# A nanobody against a YdhG-like domain-containing protein

The target, a YdhG-like domain-containing protein from Gammaproteobacteria: MKTEIYDKLDTYPLTAAQHFRTIRNLIFAVAKENALGEVEESLKWNEPSYRTKGGSTVRIDWKNKEPEHIKVYFHCQSVLVETFREIYPDEFIYEGKRAIVIALTGNMNTAALAHCLTLALKYHSIKTLPLLGA

The starting nanobody (VHH): QLQLVESGGGLVQAGGSLRLSCTASGRTTEMGWFRQGPGKEREFVALIIDNGAGTYYADSVKGRFTISRDNAKNTLYLQMNSLKSEDTAVYYCAAYFYDEDTGKFKTYWGKGTRVTVSS

Structure prediction before any mutation:
Amino acid sequence: MKTEIYDKLDTYPLTAAQHFRTIRNLIFAVAKENALGEVEESLKWNEPSYRTKGGSTVRIDWKNKEPEHIKVYFHCQSVLVETFREIYPDEFIYEGKRAIVIALTGNMNTAALAHCLTLALKYHSIKTLPLLGA
Amino acid sequence: QLQLVESGGGLVQAGGSLRLSCTASGRTTEMGWFRQGPGKEREFVALIIDNGAGTYYADSVKGRFTISRDNAKNTLYLQMNSLKSEDTAVYYCAAYFYDEDTGKFKTYWGKGTRVTVSS
């Protein structure tokens, strides 16, 4: 984990930091399991950002204005979030076409989230398939 | 500036127990334990929140470790039972606290206490 990401995590409440680490671990795990190559980790507009060569960028952030949630952001011009809403209508709260909203209390559905992250990290190879091949 | 001082680390045989302590120089609402094993990234172990949100544990330690706190002493504890060699790490106390210099909250870290579990 890069120093700039550690510094960003130190601005989060410990509950949000724990959820962030879970989501980040899923990103690296699905990239390895699907042989998607190196995961590029960076800050973009002060948000931790994750990308593979053939995928759409995934961003994760906690915002002080919405302290009880952490969000996973996807490219709003993609069909990612609308596809997630179709295959997982009851598993997550969604924000428009841009985010999965995760409560900091309760249980996270890591299997469903890992599937969504896989679709994002494979996006350019699957973007023309019905429901991204899900 | 918040100061966190860990103690209680040491050498212990697999299957044994240790109790870690962390004394804070001020009252905090969120405190936790993290650890860093050899060649690994720092990872979450346990978290306690005073405002009723409760306790949280990493899956690797559930049922073996217990986090608790004594608010009168500003002290955080980690009771570690059934220790395994993979628990060998430097254990860090963490607290989320107001930083007067920036006017924002941030995570403060202790210097860590070493736990070595021998087989």

The site centres on target residues D10 to T15, where a short loop, Y12 and P13, links two helical segments. Nanobody Y96, T107 and W109 meet the stretch from D10 to P13, while its E30, L47 and I49 cover L14 and T15. Alongside, nanobody F34, E41, R42 and F44 engage target M1, Q18, R21 and R24.

Numbering runs sequentially along each chain and follows no antibody scheme, and every edit is in the nanobody. All structures and outcomes here are predictions, with no binding measurements behind them.

## Around the target's Y12 and P13

The first mutant, Y96->D, ranks far lower than the starting design. The tyrosine lies against target Y12 and P13 and hydrogen-bonds to the T11 backbone, whereas with aspartate the nanobody has no reliable placement. Probably the ring's packing is missed and a negative charge sits poorly among backbone carbonyls. The start remains the running best.

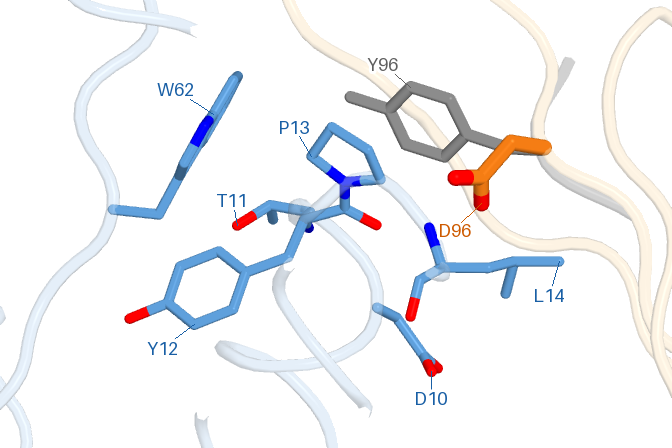
Y96->D, laid onto the earlier pose near target T11, Y12 and P13, with the old side chain gray, the new one orange and target residues blue. Here and below, any dashes link polar atoms that lie close in one sampled model; the text counts only contacts that most of the models share.

Together, T29->G, Y96->N, K104->L and F105->Y rank higher, and this mutant becomes the running best. N96 hydrogen-bonds to the backbone of target Y12 and rests against L14. Where F105 only grazed target T11, Y105 makes a backbone-to-backbone hydrogen bond with it and nestles against T11, Y12, P13 and W62.

Nanobody L104 also reaches target T11, whereas the lysine had no lasting contact, and position 29 stays out of the interface. New hydrogen bonds join nanobody E30 to target T15 and the nanobody's G103 backbone to target N64. A smaller residue at 96 may make room for the ring at 105, but no edit can be credited alone.

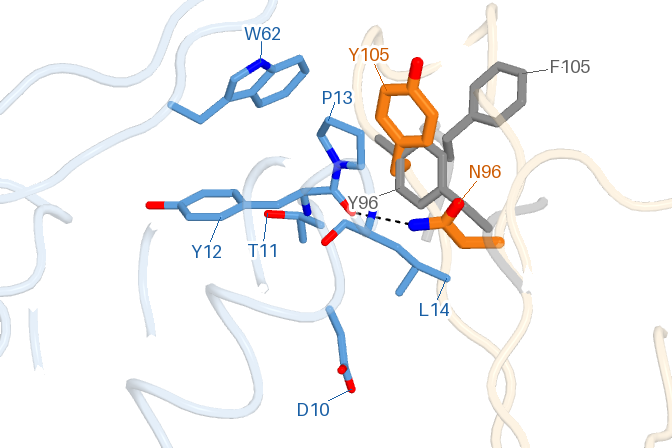
Y96->N and F105->Y beside target T11, Y12, P13, L14 and W62.

Adding I49->T and N96->Q gives a mutant that ranks lower. Threonine loses the isoleucine's packing against target T15. Q96 bonds to the backbones of target Y12 and L14 and touches P13 and L14, but nanobody E30 gives up its contacts with L14 and its bond to the T15 side chain. Those losses may outweigh the gains.

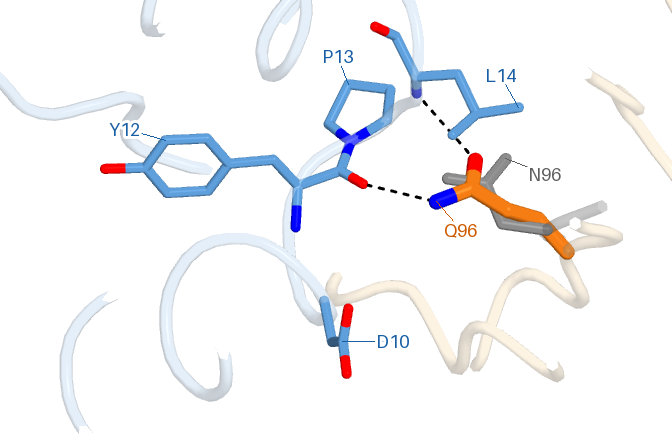
N96->Q near target Y12, P13 and L14.

With N96->I and G103->L, the design ranks far lower. No dependable complex is predicted. Isoleucine cannot make the asparagine's hydrogen bond to target Y12, and leucine may disfavor the loop shape that lets G103 bond to target N64. Either could be responsible.

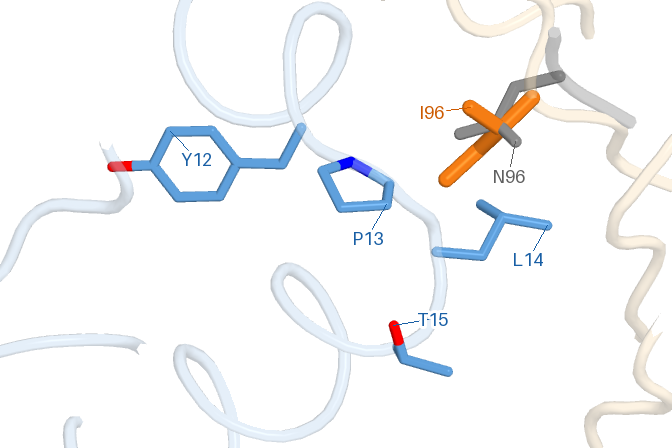
N96->I, superposed on the earlier pose beside target Y12, P13 and L14.

## The target's D10, T11 and W62, and their surroundings

The mutant carrying L47->Y, L104->I, Y105->W and T107->N ranks far lower. It cannot be placed with confidence, and every edit alters a working contact: L47 on target L14 and T15, L104 on target T11, Y105 on the patch around target P13, and T107 on target D10. The larger rings may not fit, though the effects cannot be separated.

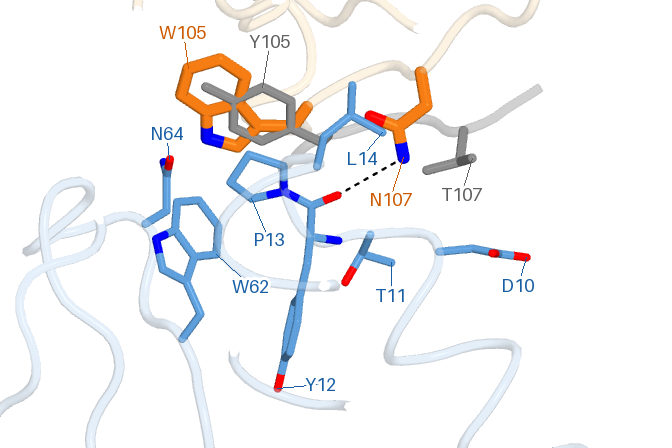
Y105->W and T107->N with target D10, T11, P13 and W62.

Pairing A95->R with Y105->R ranks lower. A95 only brushed target L14, and its replacement finds no stable partner. R105 still lies against target P13 and W62 but loses the backbone bond to T11 and the packing against T11 and Y12. Nanobody G103 and L104 lose their contacts too, which suggests that a flexible, charged side chain seats this loop less well than tyrosine.

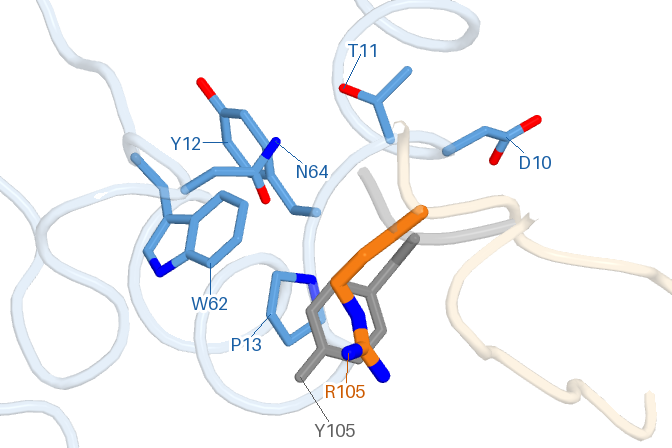
Y105->R beside target T11, Y12, P13 and W62.

L47->F, I49->L, N96->R and Y98->F, made together, rank far lower. The prediction settles on no trustworthy arrangement. Y98 had no persistent contact, so suspicion falls more on the long arginine in the asparagine's place and on the reshaping of 47 and 49, which between them covered target L14 and T15.

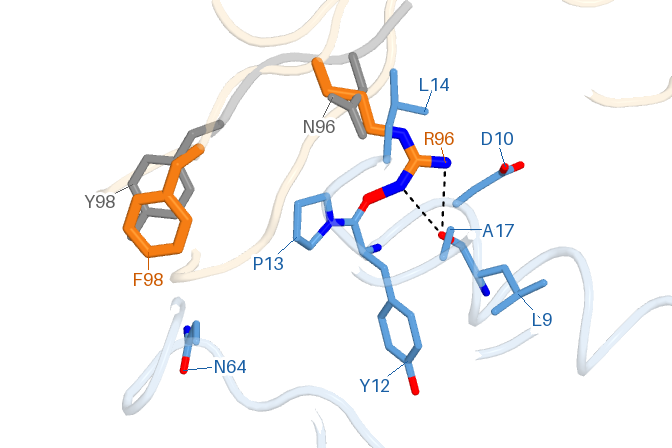
N96->R and Y98->F with target Y12, P13, L14 and N64.

On its own, K106->R ranks about level with the running best and is not kept. Lysine and arginine alike merely skim target D10, as might be expected of a conservative change at the rim. Nanobody N96 loses its contacts with target Y12 and L14 in this model, and the contacts do not explain why that costs so little.

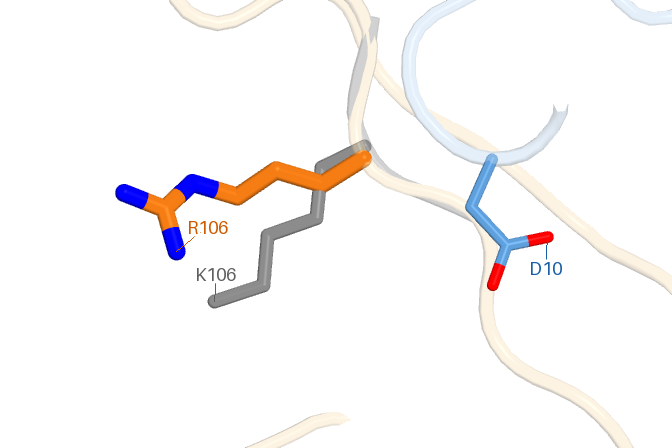
K106->R next to target D10.

A mutant combining A94->M, N96->R, L104->Y and Y105->L ranks far lower. It has no convincing binding mode. A94 was only just touching target L14, while N96, L104 and Y105 held the target from T11 to L14. Crowding by arginine and loss of the ring at 105 are plausible causes, but neither is isolated.

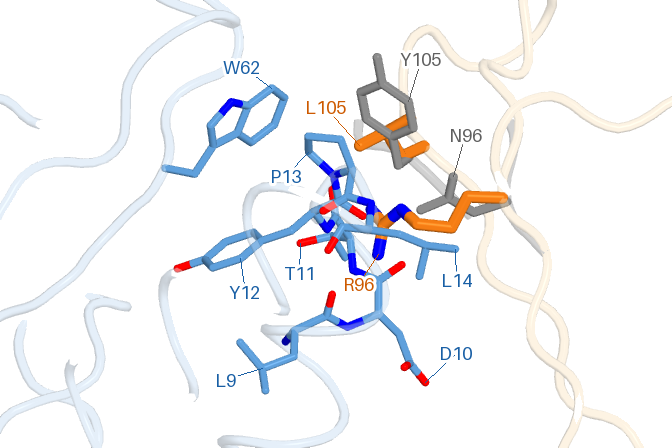
Y105->L and N96->R, laid onto the earlier pose near target T11 to L14 and W62.

The ranking is essentially unchanged by I49->S with Y105->F, so the running best stands. Serine gives up the contact with target T15, which therefore seems dispensable. F105 reproduces the tyrosine's backbone bond to target T11 and all its packing, and nanobody N96 adds contacts with target P13 and L14. The ring apparently matters more than the hydroxyl. Since phenylalanine hardly reached the target in the starting design, its seating probably depends on the other edits carried forward.

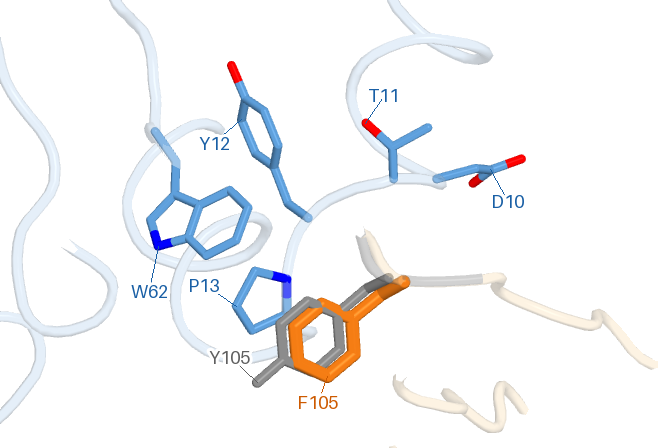
Y105->F among target T11, Y12, P13 and W62.

L47->F with Y105->I ranks far lower. The model cannot dock this mutant reliably. Phenylalanine may be too bulky where leucine met target L14 and T15, and branched isoleucine, although hydrophobic, lacks the flat face that tyrosine offered to target P13 and W62.

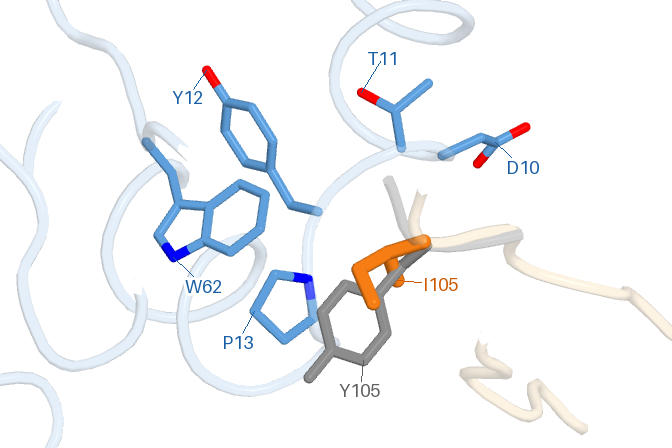
Y105->I, superposed on the earlier pose by target T11, Y12, P13 and W62.

When T102->A accompanies Y105->N, the mutant ranks lower. Alanine loses only a glancing contact with target N64. N105 keeps target P13 but lets go of T11, Y12 and W62, and the bond from nanobody G103 to target N64 disappears. The resemblance to the R105 mutant points to the missing ring as the likelier cause.

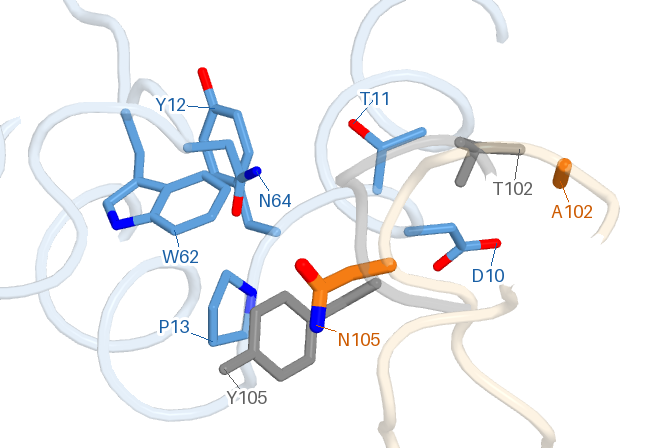
Y105->N and T102->A with target P13, W62 and N64.

## The target's L14 and T15, and the edge at N64

Combining E30->D, L47->V, Y56->R and Y105->G yields a mutant that ranks far lower. No credible complex emerges. E30 and L47 had engaged target L14 and T15, while Y56 lay just within reach of the target's own L104 and T105. Glycine strips away the nanobody's ring at 105 and probably loosens its loop, although the other edits may contribute.

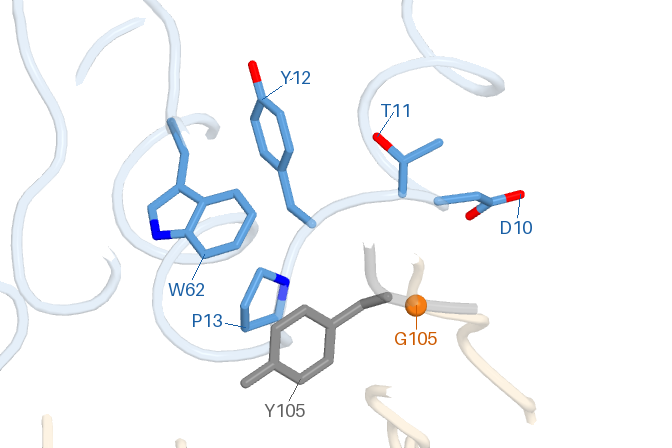
Y105->G, laid onto the earlier pose beside target T11, Y12, P13 and W62.

E30->D with D101->S ranks higher and becomes the running best. The shorter aspartate surrenders the glutamate's hydrogen bonds to target L14 and T15 and only grazes L14, and position 101 has no lasting contact before or after. Meanwhile nanobody F34 gains packing against target L14, and nanobody N96 adds contact with P13 and a bond to the L14 backbone. The surfaces may settle together better, or removing the charge at 101 may help. Either way, D30 by itself is unlikely to explain the previous mutant's fall.

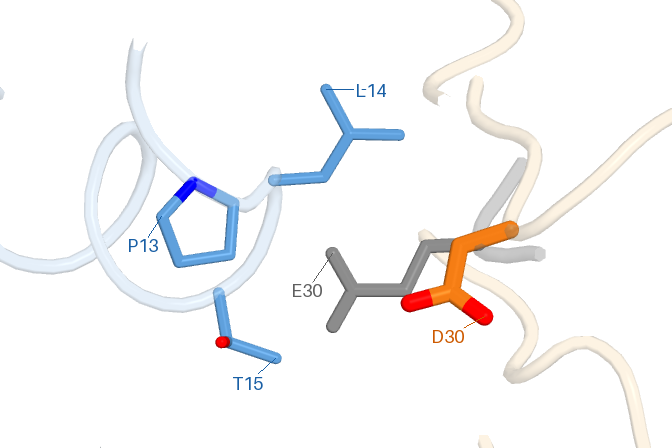
E30->D near target P13, L14 and T15.

The single edit F97->V ranks higher and is carried forward. Neither side chain makes a sustained contact with the target. The backbone hydrogen bond to target N64 shifts from nanobody G103 to T102, and nanobody L104 now leans on N64. The benefit therefore looks indirect, perhaps through a change in how the loop sits.

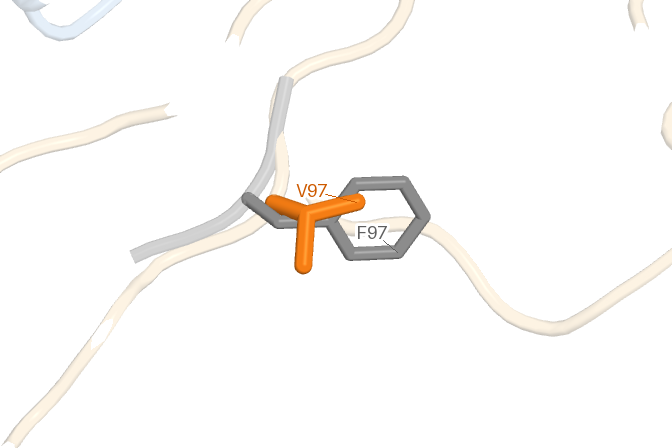
F97->V, with no target residue close enough to be drawn.

## The whole interface

The best design overall: QLQLVESGGGLVQAGGSLRLSCTASGRTGDMGWFRQGPGKEREFVALIIDNGAGTYYADSVKGRFTISRDNAKNTLYLQMNSLKSEDTAVYYCAANVYDESTGLYKTYWGKGTRVTVSS

It carries T29->G, E30->D, Y96->N, F97->V, D101->S, K104->L and F105->Y. It ranks far higher than the start, and its interface is predicted with confidence.

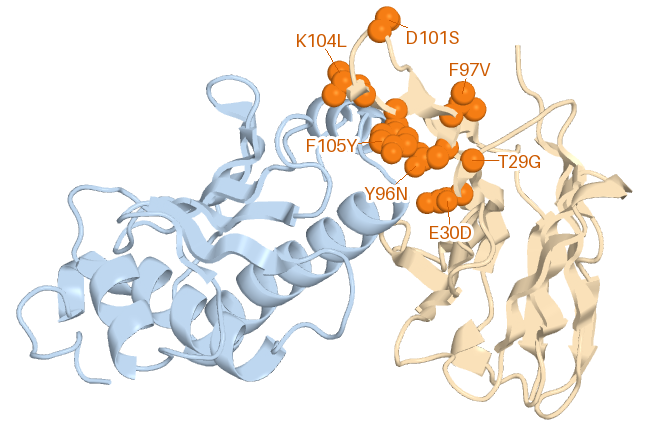
The whole final complex, with the target pale blue, the nanobody pale orange and side chains that differ from the start as orange spheres.

The predictions favor a binder that hydrogen-bonds to the target's backbone from D10 to L14 while covering P13 and L14. At nanobody position 96 they favor the small, neutral amide of asparagine. At 105 they favor tyrosine or phenylalanine, with the ring against target Y12, P13 and W62 and the backbone paired with T11. Nanobody T107 and W109 hydrogen-bond to target D10, and nanobody T102 and L104 meet target N64, apparently helped by valine at 97.

Across the rest of the site, the favored design keeps hydrophobic L47, F34 and F44 against target L14, T15, Q18 and R21. Its E41 forms a salt bridge with target R24 and contacts M1, and its R42 backbone bonds to target R21. Of these nanobody positions, only 47 was varied. Positions 30, 49 and 106 look more tolerant.

The clearest thing to avoid is aspartate at 96, which was tested alone. The predictions also disfavor mutants with glutamine, isoleucine or arginine at 96, with tryptophan or a non-aromatic residue at 105, or with L47 replaced, although each of those edits came in company with others.